# Nanobody variants against a fungal glutathione S-transferase kappa

A phenylalanine in a loop is the only aromatic residue in this largely helical site on glutathione S-transferase kappa from Hypocreales. Around it, aliphatic side chains mix with charges of both signs. The binder is a 118-residue nanobody, and all structures and binding effects described here are computed, not measured in a laboratory.

Target sequence: MPSARIDVYLDFASSFSYIAFADLEANREKLAANGVTIEYHPIFLGGINDASGNKPPWSLPAKAAYLSYDTPRALRRVGLSHLQTPDDLMAFGMTVQPLRAIHYIRAHYPKPVFLAAFHFLIDRFWTAPNRKIGDADVLRQVLLEATETVSGGPKLFTTAQVDEIMDGRAAFKDSLKKETDEALAKGAFGAPWIWATNAKGQEEPFFGSDRFNHVYAFLEIPFQDIAVLAPSKL

Starting nanobody: EVQLVESGGGLVQPGGSLRLSCAASGFTLSDYYMSWVRQAPGKGLEWIGRIAPLGYTKYNPSLKSLVTISRDNSKNTLYLQMNSLRAEDTATYYCARGKGGSTEPEYWGQGTTVTVSS

The predicted pose of the binder on its target:
Amino acid sequence: MPSARIDVYLDFASSFSYIAFADLEANREKLAANGVTIEYHPIFLGGINDASGNKPPWSLPAKAAYLSYDTPRALRRVGLSHLQTPDDLMAFGMTVQPLRAIHYIRAHYPKPVFLAAFHFLIDRFWTAPNRKIGDADVLRQVLLEATETVSGGPKLFTTAQVDEIMDGRAAFKDSLKKETDEALAKGAFGAPWIWATNAKGQEEPFFGSDRFNHVYAFLEIPFQDIAVLAPSKL
Amino acid sequence: EVQLVESGGGLVQPGGSLRLSCAASGFTLSDYYMSWVRQAPGKGLEWIGRIAPLGYTKYNPSLKSLVTISRDNSKNTLYLQMNSLRAEDTATYYCARGKGGSTEPEYWGQGTTVTVSS
């Protein structure tokens, strides 16, 4: 009996999108037990920036300096300390091709396959040696390699299925544009963008991967917030 | 093998309108940031605007909706519509393809010249 939902607008090009994905997937069963469903909306972060006028945070030197501290601690919290930024993130972040592919996969495959494919693609984007999945040849190869988990398991797709996904991307140009525009209409200026709907039908936006305590408070579900504990006693 | 060929320049009266074309080959136009840039005689380069891969446009604020960038993906062609032309719009107009992920120009056309004169 789900009565609340979290809509997450995210892109392979955002490490904070990966953090949010990892955090939410780690809590999926507990969220479902509290009547909360999760929906992922792959969108083009470059398009969000292009339309909103926002810029990547590293384009401001002070923010880039701060991210050198903040990104590692955010990654550590969700067990993603192995992630590395590609050398040319602007070029890597041209993710239109894999985003159209994942829209095809979402439309033609069961949700577990969609989630596993999304996870595999974003992991290979951020794991050294970083895979430039914006290039069609690289995207095809990574889809051929894709497994049920990022660390291995059965292949997700046959060669024939990968060819169908690659051919099918063109039909999802409008789908990617529509969801990117939907995020913008909901106020997005970056990714991950979270649109939460509580059980009363009220809706609020949240930005980033470090707002989940506020999201859960808004959803009125049980959670443990940040608190300082007294020193331990023997 | 990447080529950009501008056309549609020429002599136009003040107050007139003109549409420039940029035919692209060797790549899919909608996969890149595409820009229009102009250079008036004796002046530096002036950025006009760009169209992003998903079709979002951004313009130089000083040109105040005098220009419109569009494209026809079926023809792999970029357009610049210019209205209410003035003598100061006399320039060579270039289209440019950005590096992947940015508007930083990597490939340029040869340019087409627009002269606004009575």

Numbering is sequential along each chain and follows no antibody scheme. Each mutant is compared with the parent sequence, meaning the best design at that point.

## P53Y

The P53Y mutant is predicted to lose affinity for the target. In CDR2, the proline rests against target M94, and with tyrosine there the nanobody cannot be placed reliably. The ring may be too bulky, but no contacts are available to confirm that. Proline stays.

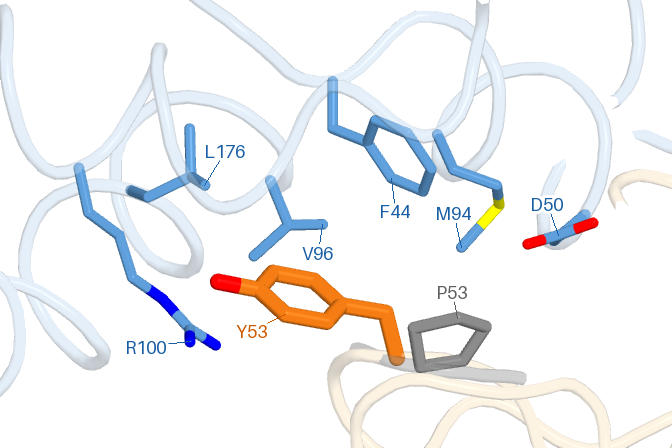
P53Y laid onto the parent's pose near target F44, M94 and V96, with the old side chain gray, the new one orange and target residues blue. Here and below, any dashes link polar atoms that lie close in one sampled model; the text goes by what most predictions agree on, which may be fewer bonds.

## S30D

Versus the parent sequence, S30D is predicted to bind far better. The CDR1 serine has no lasting partner, whereas aspartate forms a salt bridge with target K173, lies against it, and makes a backbone hydrogen bond to target R100. An acid plausibly suits this basic patch. Nearby, binder Y33 trades target D50 for F44, and binder P53 and L54 reach target V96. S30D is carried forward.

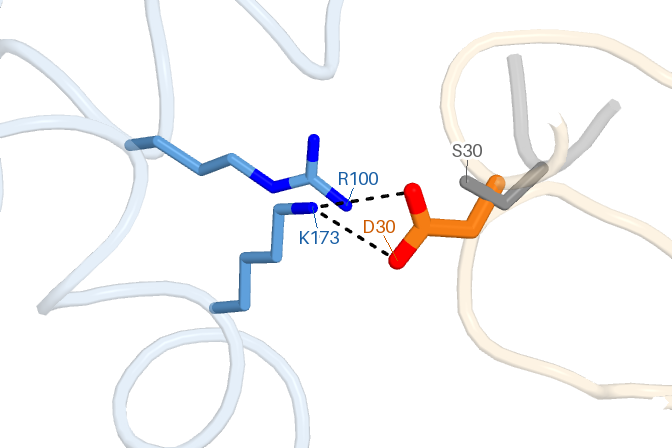
S30D with target R100 and K173.

## G100P

The G100P form is expected to grip the target less tightly. This CDR3 glycine only grazes target A91 and K132, and proline grazes K132 alone. Binder L54 and Y56 also lose contacts, so a stiffer CDR3 may shift how CDR2 sits. Glycine stays.

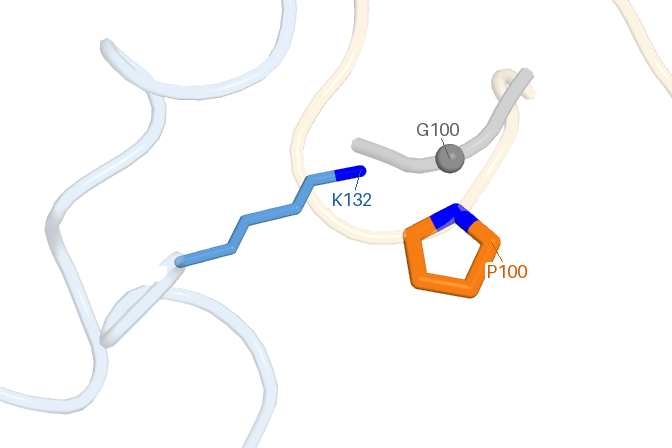
G100P with target K132.

## T103D

Swapping in T103D leaves a weaker binder in the predictions. Neither side chain at this CDR3 position engages the target steadily. Binder G101 gains a backbone hydrogen bond with target A91, but binder L54 and Y56 both come away from target K177, suggesting an indirect cost. The edit is dropped.

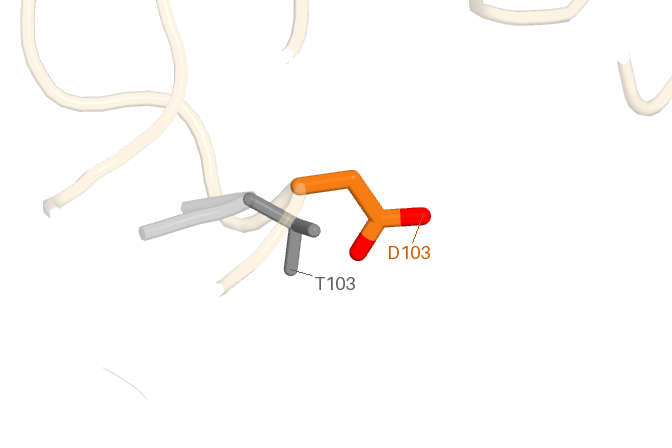
T103D, with no target residue close enough to draw.

## Y56Q

For the Y56Q mutant, computed affinity falls sharply. The CDR2 tyrosine lies across target G47, A51, K177, T180, D181 and L184, and hydrogen-bonds to D181. Glutamine merely brushes target D50, and presumably lacks the broad face needed to span these helical residues. Tyrosine stays.

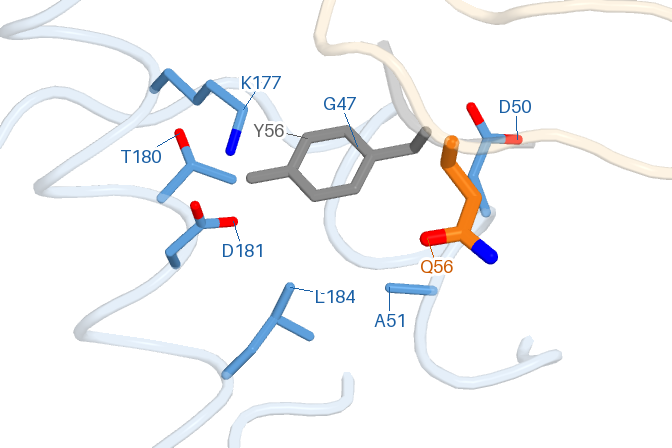
Y56Q among target G47, D50, A51, K177, T180, D181 and L184.

## D30W

By prediction, D30W leaves the nanobody binding far less tightly. It removes the charge that pairs with target K173 and puts a large indole in a basic patch. No dependable pose emerges, so lost charge and added bulk cannot be told apart. Aspartate stays.

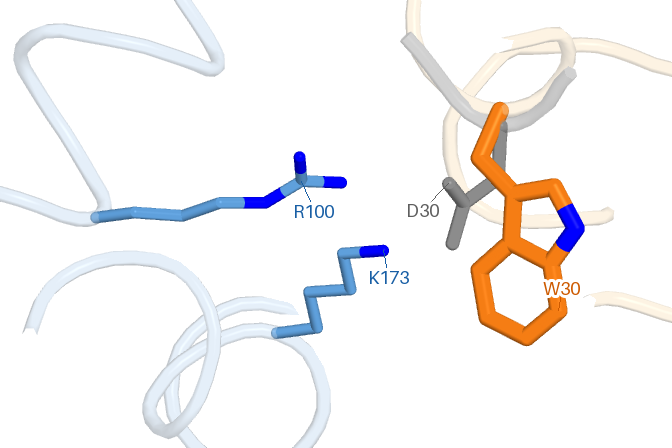
D30W with target R100 and K173.

## L54I

The L54I mutant is expected to lose affinity. In CDR2, leucine touches target F44, V96, L176, K177 and T180, while isoleucine keeps only F44, L176 and T180. The two are similarly hydrophobic, so branching closer to the backbone probably fits this surface less well. Leucine stays.

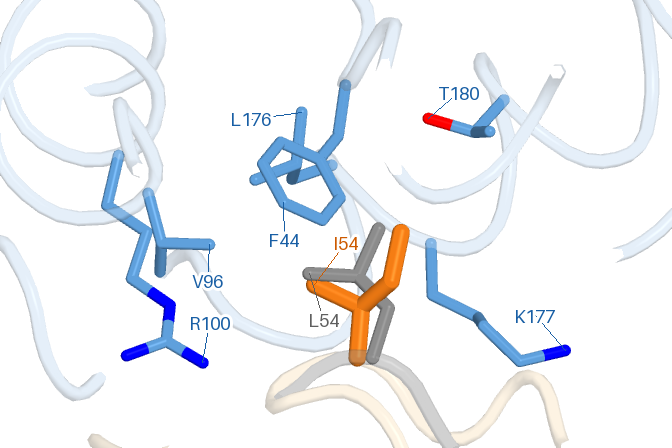
L54I among target F44, V96, L176, K177 and T180.

## G98L

Against the parent sequence, G98L is modelled as binding better. Neither residue makes steady contact with the target. Further along CDR3, G101 gains a main-chain hydrogen bond with target M90, although binder L54 and Y56 give up some contacts. Leucine may favor a useful loop conformation, but the contacts alone do not settle it. G98L is carried forward.

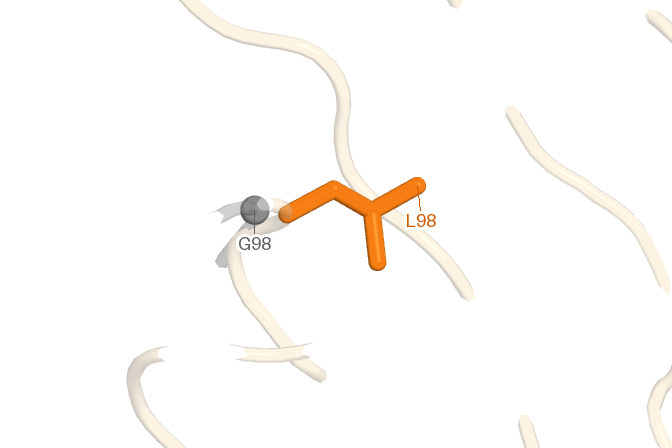
G98L, with no target residue close enough to draw.

## P53Y on the G98L background

This P53Y form is predicted to grip the target far less tightly. Proline now sits against target F44 and V96, and tyrosine again yields no trustworthy placement. A compact residue seems to suit this hydrophobic spot, and the parent sequence is unchanged.

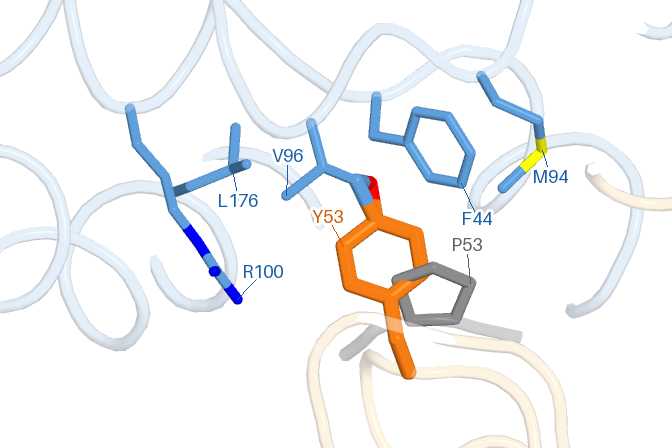
P53Y near target F44, M94, V96, R100 and L176.

## A52G

Swapping in A52G gives a stronger predicted binder. The CDR2 alanine only skims target F44 and D50, and glycine has no stable contact. Binder Y33 regains its hydrogen bond to target D50, and binder D30 renews contacts with target R100 and K173, while binder K58 leaves D50. Removing the methyl may let the neighboring loops settle. A52G is carried forward.

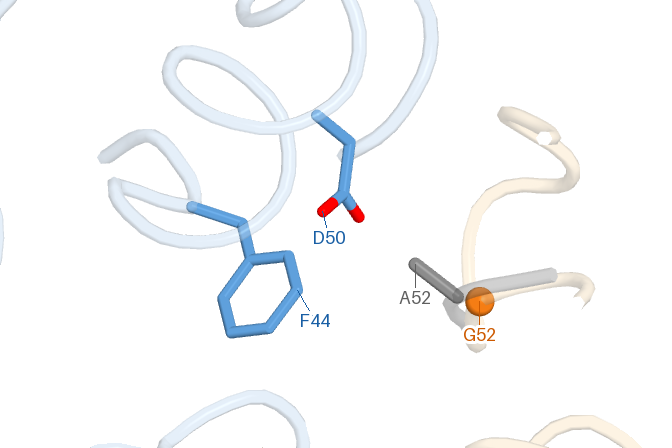
A52G with target F44 and D50.

## P53Y on the A52G background

For this P53Y mutant, predicted affinity falls steeply. Tyrosine touches the same target residues as proline: F44, M94 and V96. Elsewhere, however, binder D30 loses its bond to target R100, binder Y56 leaves target K177, and binder K99 loses its salt bridge with target D88. Accommodating the ring apparently disturbs the wider interface, so proline stays.

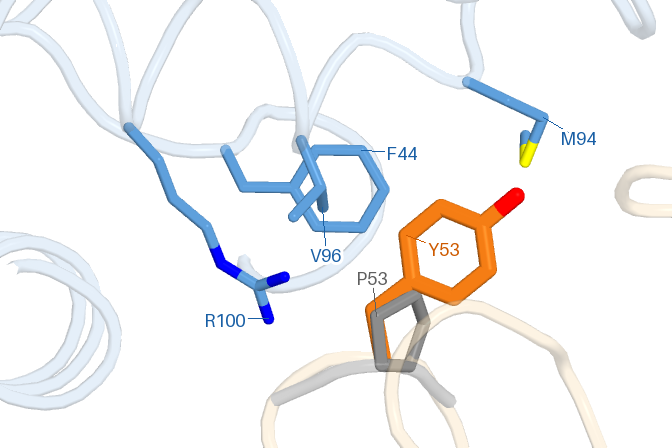
P53Y near target F44, M94, V96 and R100.

## D30P

D30P is expected to leave the nanobody binding less tightly. Proline finds no steady partner, giving up both the salt bridge to target K173 and the backbone hydrogen bond to target R100. Together with serine and tryptophan, it points to a preference for an acid here. The edit is dropped.

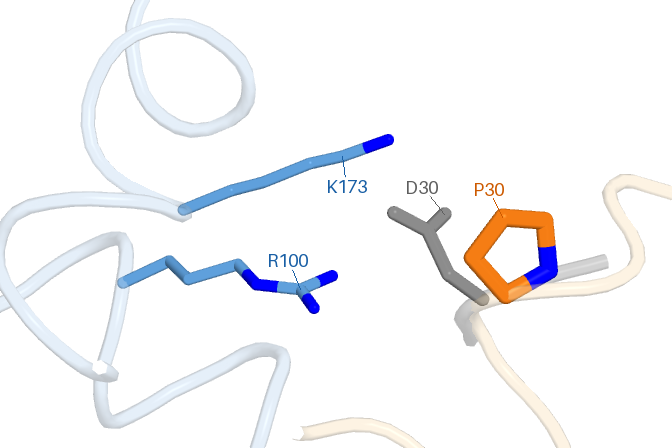
D30P with target R100 and K173.

## D31I

The D31I mutant is predicted to keep roughly the affinity of the parent sequence. The CDR1 aspartate hydrogen-bonds to target Q97 and pairs with target R100, whereas isoleucine leans on V96 and Q97. Binder D30 takes over the R100 salt bridge, and binder K99 loses its bridge to target D88. These changes seem to cancel, and the edit is not kept.

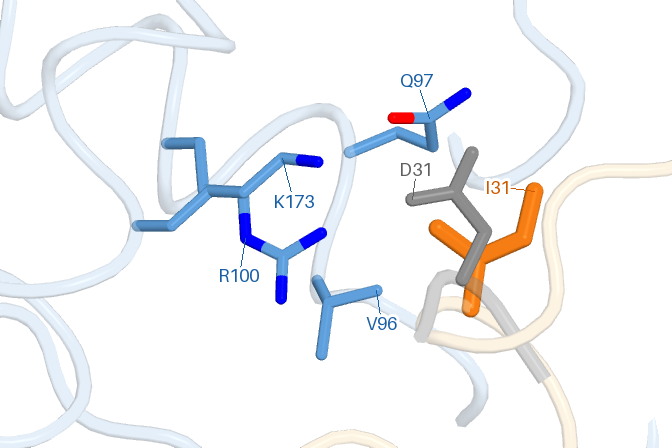
D31I with target V96, Q97, R100 and K173.

## Y56Q on the A52G background

Versus the parent sequence, Y56Q is computed to bind worse. Glutamine holds on to target G47 and D50, but loses A51, K177, T180, L184 and the hydrogen bond to D181. The penalty is smaller than before, though the missing ring remains the likely cause. Tyrosine stays.

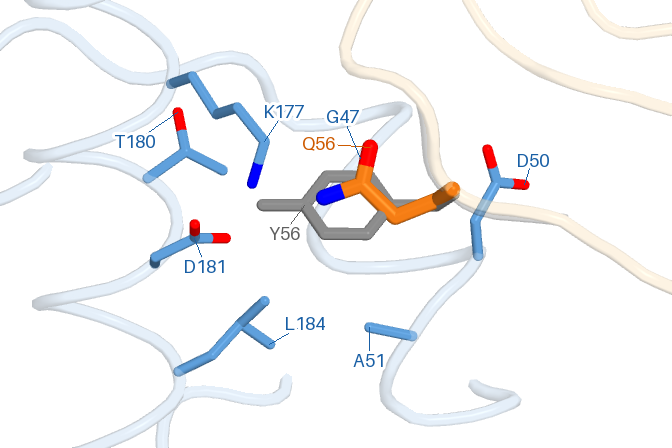
Y56Q among target G47, D50, A51, K177, T180, D181 and L184.

## Y33V

The Y33V form is expected to grip the target about as tightly. In CDR1, tyrosine contacts target F44, D50 and M94 and hydrogen-bonds to D50, while valine retains only M94. Possibly in compensation, binder Y56 gains a hydrogen bond to the backbone of target D181, and binder K99 meets target A91. The edit is not kept.

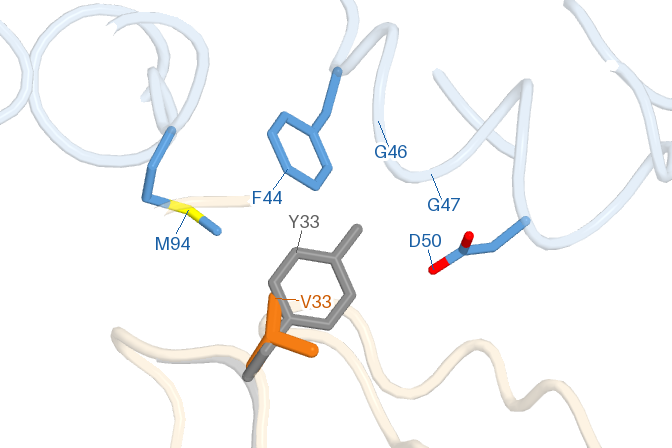
Y33V near target F44, G46, G47, D50 and M94.

## S30D, A52G and G98L together

The best design carries these three edits and is predicted to bind far better than the start, with a confidently modelled interface.

Final nanobody: EVQLVESGGGLVQPGGSLRLSCAASGFTLDDYYMSWVRQAPGKGLEWIGRIGPLGYTKYNPSLKSLVTISRDNSKNTLYLQMNSLRAEDTATYYCARLKGGSTEPEYWGQGTTVTVSS

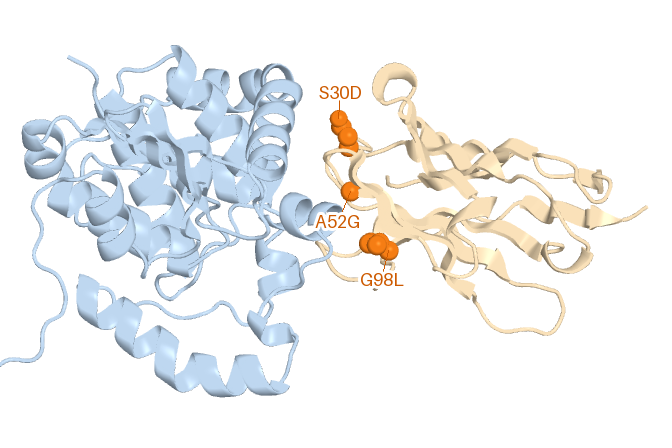
The final complex, with the target pale blue, the binder pale orange and side chains that differ from the start as orange spheres.

The predictions favor a hydrophobic CDR2 core: compact P53 and leucine at 54 against target F44, with the Y56 ring spanning the helical surface and bonding to target D181. They also favor aspartate at binder position 30, facing target K173 and R100. Binder R50 and K99 add salt bridges to target D50 and D88, though neither is tested by an edit.

Glycine at 52 and leucine at 98 appear to help indirectly, while positions 31 and 33 tolerate isoleucine and valine, respectively. The edits to avoid, on these predictions, are tyrosine at 53, isoleucine at 54, glutamine at 56, loss of the acid at 30, and G100P or T103D in CDR3.